Q: The site on this target, an antitoxin Xre-like helix-turn-helix domain-containing protein, mixes greasy leucines with histidines and charged groups, spread over helices and a loop. How does an antibody Fv cover the hydrophobic parts while giving the polar ones partners?

The target sequence: MQALAQLDPKTVLSKALLNAGKDLGLTQAEVGAVIGRNRTRLRDGIDPASKEGELALLLIRLHRSLFALTGGQGPDMKHFMATPNHLSLGVPKEQIGSVQGLVKMVNLLDGLRGKI

The starting heavy and light chains: VH: QVQLVQSGAEVKKPGASVKVSCKASGYTFAYYTINWMRQAPGQGLEWMGWIASLNGNTKYADKFQGRVTFTLDTSISTAYMELSRLRSDDTAVYYCARQSLIRPGLIDYWGQGTLVTVSS VL: DVVMTQSPLSLPVTLGQPASISCRSSQSLVNSAGDTLLHWYLQKPGQSPQLLIYKVSNRASGVPDRFSGSGSGTDFTLKISRVEAEDVGVYYCMQNIPTSPTFGQGTKLEIK

A model of the two together, with the target as the first chain:
């Protein structure tokens, strides 16, 4: 009889968020600013149904879309986040510090990835 | 293969306008910005501005603000540069070049250039 | 605007000998991801510019390995280990940090 692995959804979301932030070249302080949580609490689990959880899911969505567009190339993802974007008129890494900026960036990447 | 094919040479009088086209092929037009540069005879390269192919956002170099306009026809993957109130020192070869929005923001492929001559 | 200063502006070289071109920027070209946004272009006679080197030291596709780039911060160098006849033209450094792109004045390489 095989034992099934137990996965805590709050811990799974926390780990996914931190992985997305690392691939995007964000510090843990920057990740915390995106979701409205202190960097020291990022490993504490995040309720997917909370406002912090919704913002975490948006950053993870951003990461997945950019991953697809860059073919998974880590240096290209970090470069994109740090370089002024002519479509958004700013630096993505800075723009995602607000909810409006995060949503706009997700929409931009989704538009590039699947609609064109 | 990536190509940017520009319209042919133009001869204009001072005070006129010129419109140069830049037709792109071999890549996804929306993933790139089109930059415009010029090069006067015997001189170096001068950046004029850019237009983002997806949404038409523009930036113009200060020197050309008010005289240059960039436009697009996305249905044929074509960018346009119009320069008005031409002067003799606007005589130059004008280049379009693409710049990636996704991978390192390099200006990598250039059109063949369009000579614009402004003379009395 | 970031000022890019090239040296020398004219570079006569004997075929088969090395060549070196300097480029200096008025400010750091490093972005927050640690990339240095300094690039080199060659414009051969009668042609449009072509990308040679991007982000200081990375050769563009099809560029021979006799071309190399180096430097950091504000000081950069393009080297050609053995100049060939096809290397004739004007070499430009260019930066594209968050402001507006700017080019150096150009270095005209000629065979003596």

A: Comparing variants with the parent sequence, the best design so far, offers clues. Every structure and outcome here is computed, and nothing is measured in a lab. Residues are numbered sequentially along each chain.

Q: The first round is heavy-chain W50H, where the tryptophan rests against target H86. Does it damage the interface?

A: Yes, binding likely suffers badly. The variant cannot be placed reliably on the target, so its contacts are unknown. The smaller ring may cover H86 too poorly.

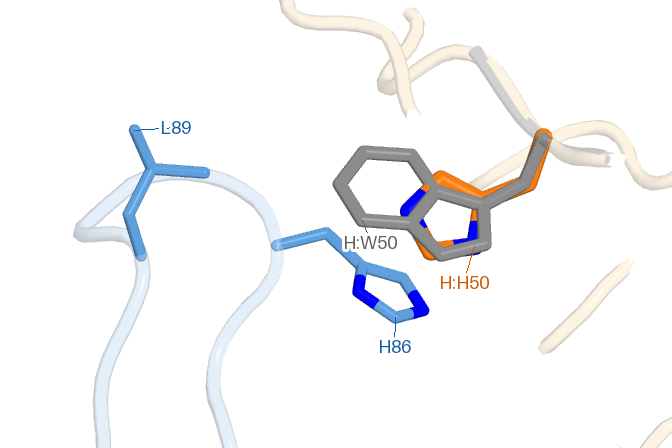
Heavy-chain W50H is laid onto the parent's pose, with the old side chain gray, the new one orange and target H86 and L89 blue. In every panel, a dashed line is a polar contact in that particular model; the text follows the consensus of the predictions, so the two can differ.

Q: Light-chain D35 hydrogen-bonds to target H79. Is D35N a tighter or a looser binder?

A: Looser, by prediction, and again without a dependable pose. Asparagine keeps the shape but drops the charge, which may make it a poorer partner for histidine.

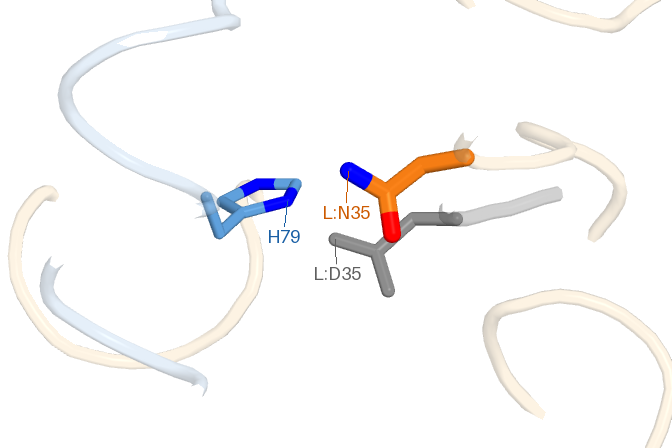
Light-chain D35N is overlaid on the parent's pose beside target H79.

Q: Heavy-chain G105, in CDR-H3, only grazes target H79. Before I order G105F, does it hurt binding?

A: No, it is predicted to help greatly, and it joins the parent sequence. The phenylalanine lies against H79, which also gains a hydrogen bond from light-chain N31 and contact with light-chain L37. The ring probably fills a gap, helping both chains close around the histidine.

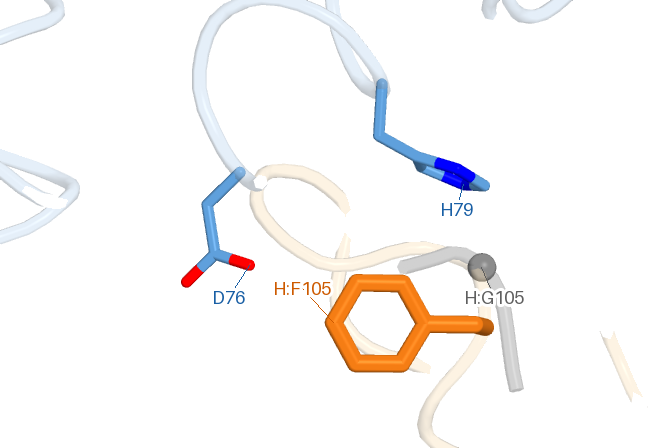
Heavy-chain G105F is shown with target D76 and H79.

Q: Heavy-chain T33 presses against target H86 and hydrogen-bonds to it. Does T33S harm the interface?

A: No, it likely benefits binding, and it is carried forward. Serine keeps the hydrogen bond and gives up the packing, while heavy-chain L101 gains contact with H86. Removing the methyl group may let the histidine settle against that leucine.

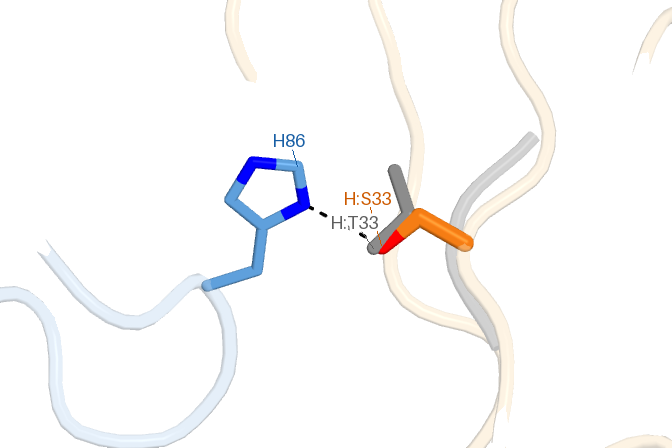
Heavy-chain T33S is shown with target H86.

Q: Heavy-chain R103 lies against target D76, forms a salt bridge with it and hydrogen-bonds to the backbone of target T70. Is R103I tighter or looser than the parent sequence?

A: Much looser, as modelled. Isoleucine still touches D76 but makes neither polar interaction. Nearby contacts rearrange too, with heavy-chain P104 leaving target H79 and T83. A hydrocarbon probably suits this acidic spot poorly.

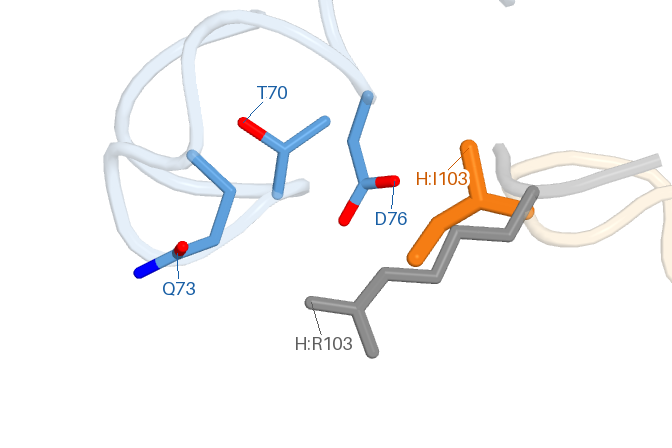
Heavy-chain R103I appears with target T70, Q73 and D76.

Q: Heavy-chain Q99 hardly reaches target H86. Would Q99S hurt?

A: Yes, predicted binding falls sharply. Serine's contact is just as marginal, so it does not explain the drop. Among other shifts, heavy-chain Y31 loses its hydrogen bond to the backbone of target L112. The glutamine may support the shape of the binding loops.

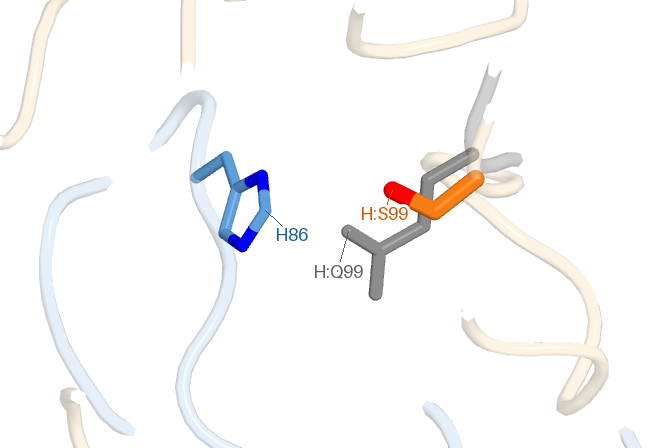
Heavy-chain Q99S appears with target H86.

Q: In the current parent sequence, light-chain D35 both touches and hydrogen-bonds to target H79. Does D35N do damage in this setting?

A: Yes, binding likely suffers. Asparagine stays against H79 but loses the hydrogen bond. Both rounds with this edit suggest that the histidine prefers a carboxylate.

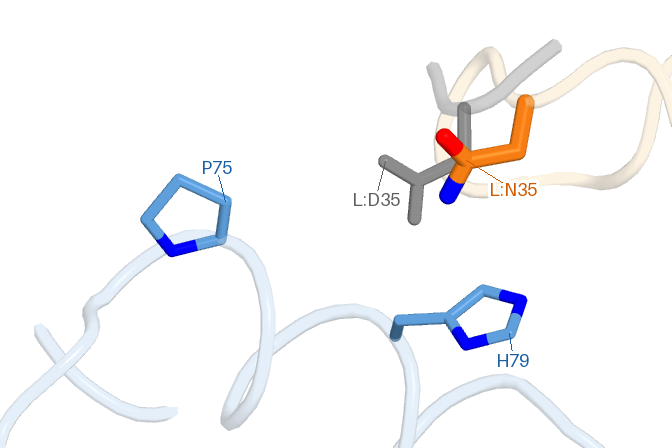
Light-chain D35N is drawn with target P75 and H79.

Q: Heavy-chain A52, in CDR-H2, just brushes target H86 and L87. Does A52L bind more tightly or more loosely?

A: Far more loosely, by prediction. Leucine meets L87, but heavy-chain N55 and N57 lose their hydrogen bonds to the backbone of that target loop. The added bulk seems to hold the loop away.

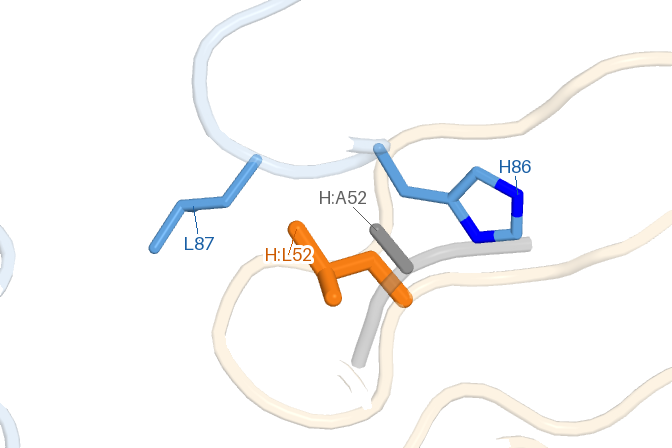
Heavy-chain A52L is drawn with target H86 and L87.

Q: Heavy-chain Y31, in CDR-H1, leans on target L112 and hydrogen-bonds to its backbone. Before Y31R goes on the order sheet, does it hurt?

A: No, it is expected to help, and the parent sequence takes it on. Arginine makes the same interactions, so the contacts leave the gain unexplained. Its charged tip could be a better partner for a backbone carbonyl.

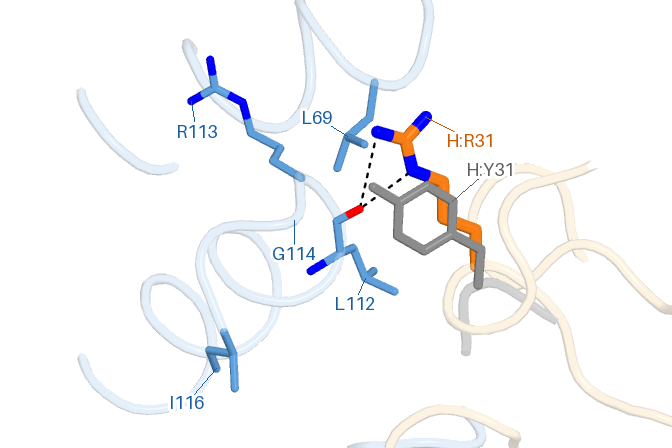
Heavy-chain Y31R is shown with target L69, L112, R113, G114 and I116.

Q: Heavy-chain L54 sits against target L87 and L112. Does L54F damage the interface?

A: No, binding likely holds about level, so leucine stays. Phenylalanine keeps both contacts and reaches target G111. Leucine may already cover the useful hydrophobic surface.

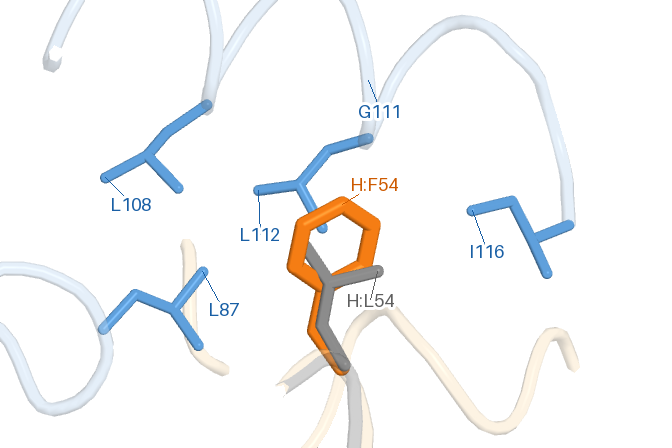
Heavy-chain L54F is shown with target L87, L108, G111, L112 and I116.

Q: Heavy-chain W50 now hydrogen-bonds to target H86 as well as resting on it. Is W50N tighter or looser?

A: Much looser, as computed. Asparagine keeps both kinds of contact, and heavy-chain K59 now touches H86, but heavy-chain S33 loses its hydrogen bond to that histidine and heavy-chain L101 its packing. Together with W50H, this suggests that the broad indole holds H86 in position for its other partners.

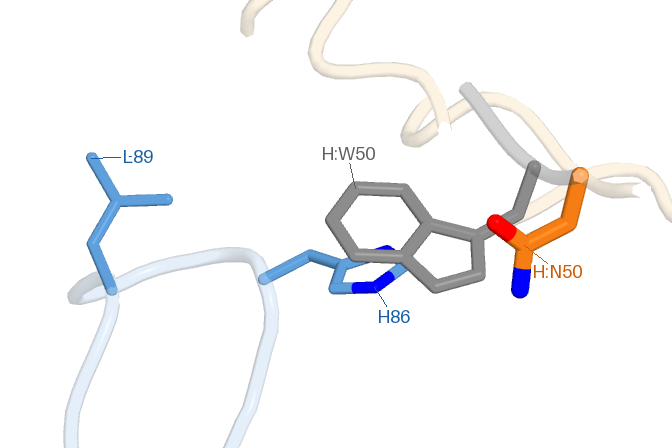
Heavy-chain W50N appears with target H86 and L89.

Q: Back at heavy-chain L54, against target L87 and L112, would L54W hurt?

A: No, it is predicted to be essentially neutral, and the parent sequence stands. Tryptophan also adds target G111, and heavy-chain I102 picks up target F80. There appears to be room here for large rings, with little reward.

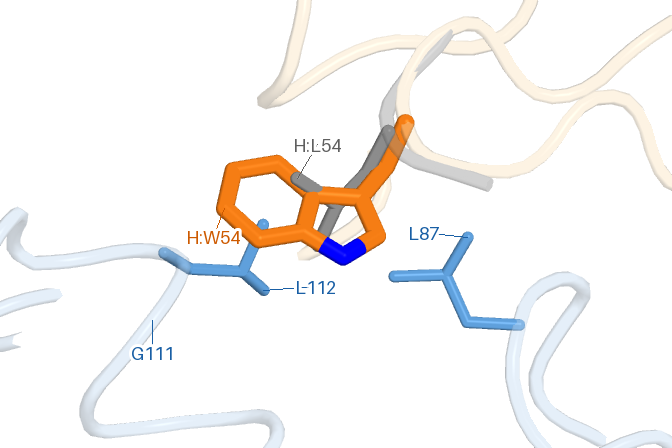
Heavy-chain L54W appears with target L87, G111 and L112.

Q: Heavy-chain I102 nestles against target L69 and T70. Does I102N weaken the interface?

A: Yes, binding likely suffers severely. Asparagine touches L69 and hydrogen-bonds to its backbone, but leaves T70. That bond probably cannot repay the cost of stripping water from an amide and losing hydrophobic contact.

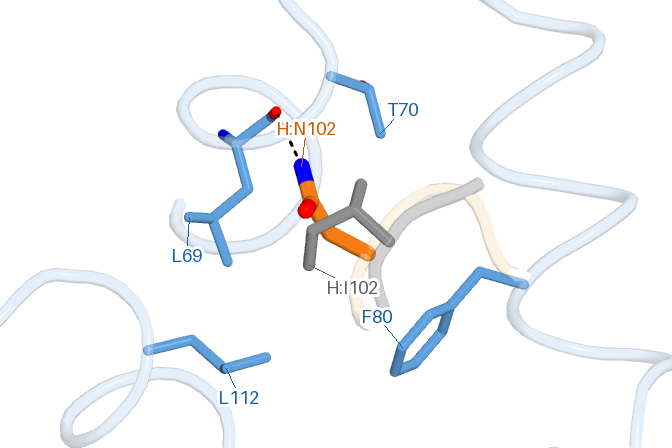
Heavy-chain I102N is drawn with target L69, T70, F80 and L112.

Q: Heavy-chain R103 still lies along target D76 and forms its salt bridge. Is R103N tighter or looser?

A: Looser, by prediction. The short, neutral asparagine scarcely reaches D76. Since both a greasy and a polar replacement fall behind, arginine's charge and reach are probably what count.

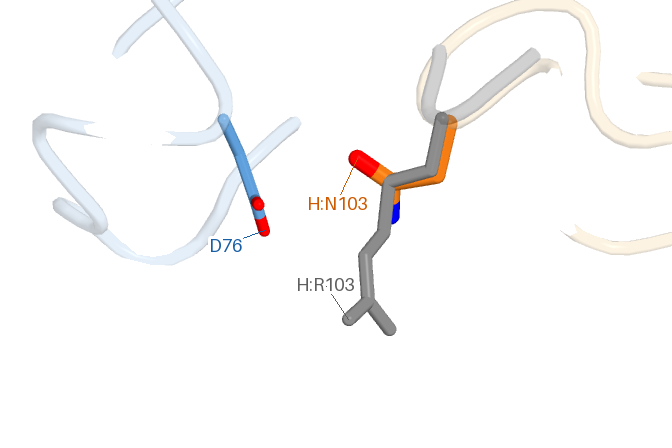
Heavy-chain R103N is drawn with target D76.

Q: Heavy-chain F105 rests on target H79. Before I order F105M, does it cost any binding?

A: Yes, predicted binding drops. Methionine touches target H79, F80 and T83, but light-chain L37 loses contact with H79 and heavy-chain P104 with T83. A flat, rigid ring may organize this corner better than a flexible chain, even one that reaches more residues.

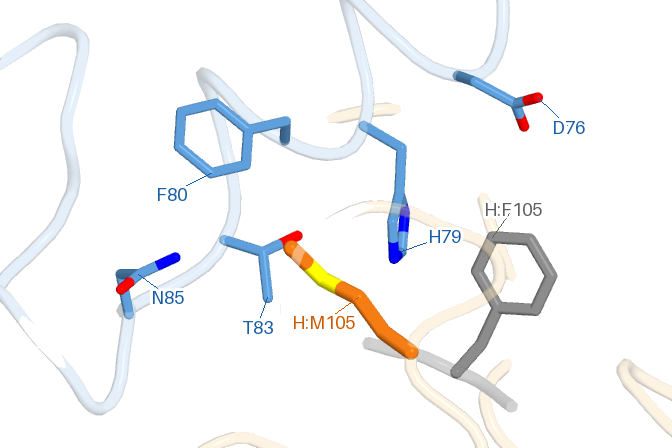
Heavy-chain F105M is shown with target D76, H79, F80, T83 and N85.

Q: Heavy-chain Q99 still only skims target H86. Does Q99E damage the interface?

A: Yes, binding likely suffers. Glutamate makes the same faint contact, while light-chain L37 leaves target H79 and heavy-chain L54 gains target G111. The contacts give no clear cause. Alongside Q99S, the result hints that both length and a neutral amide matter.

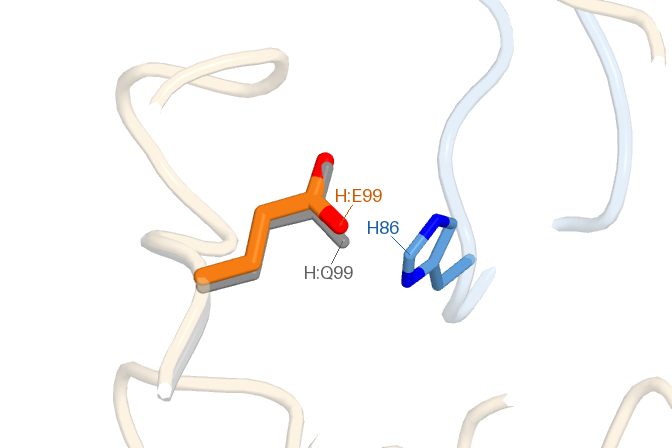
Heavy-chain Q99E is shown with target H86.

Q: Which design ranks highest overall?

A: The one carrying heavy-chain G105F, T33S and Y31R. Its predicted binding is far better than the starting design's, and its interface is modelled with confidence.

Its sequence: VH: QVQLVQSGAEVKKPGASVKVSCKASGYTFARYSINWMRQAPGQGLEWMGWIASLNGNTKYADKFQGRVTFTLDTSISTAYMELSRLRSDDTAVYYCARQSLIRPFLIDYWGQGTLVTVSS VL: DVVMTQSPLSLPVTLGQPASISCRSSQSLVNSAGDTLLHWYLQKPGQSPQLLIYKVSNRASGVPDRFSGSGSGTDFTLKISRVEAEDVGVYYCMQNIPTSPTFGQGTKLEIK

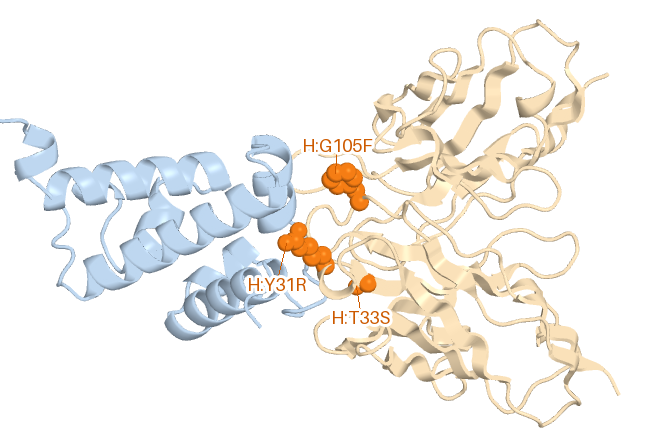
The whole complex shows the target in pale blue and the binder in pale orange, with heavy-chain R31, S33 and F105 as orange spheres.

Q: So what does this target want from a binder?

A: The predictions favor giving each of two target histidines an aromatic neighbor and a polar partner. For H86, those are heavy-chain W50 and the small hydroxyl of heavy-chain S33. For H79, they are heavy-chain F105 and the carboxylate of light-chain D35.

Elsewhere on the heavy chain, they favor a long, positive R103 opposite target D76, a hydrophobic I102 against target L69 and T70, and R31 at the backbone of target L112. A small heavy-chain A52 appears to let the neighboring N55 and N57 reach the target loop's backbone, and heavy-chain Q99 is worth keeping despite its minimal contact. Heavy-chain position 54 accepts leucine or a larger aromatic about equally.

They argue against shrinking heavy-chain W50, crowding heavy-chain position 52, making heavy-chain I102 polar, or removing the charge from heavy-chain R103 or light-chain D35.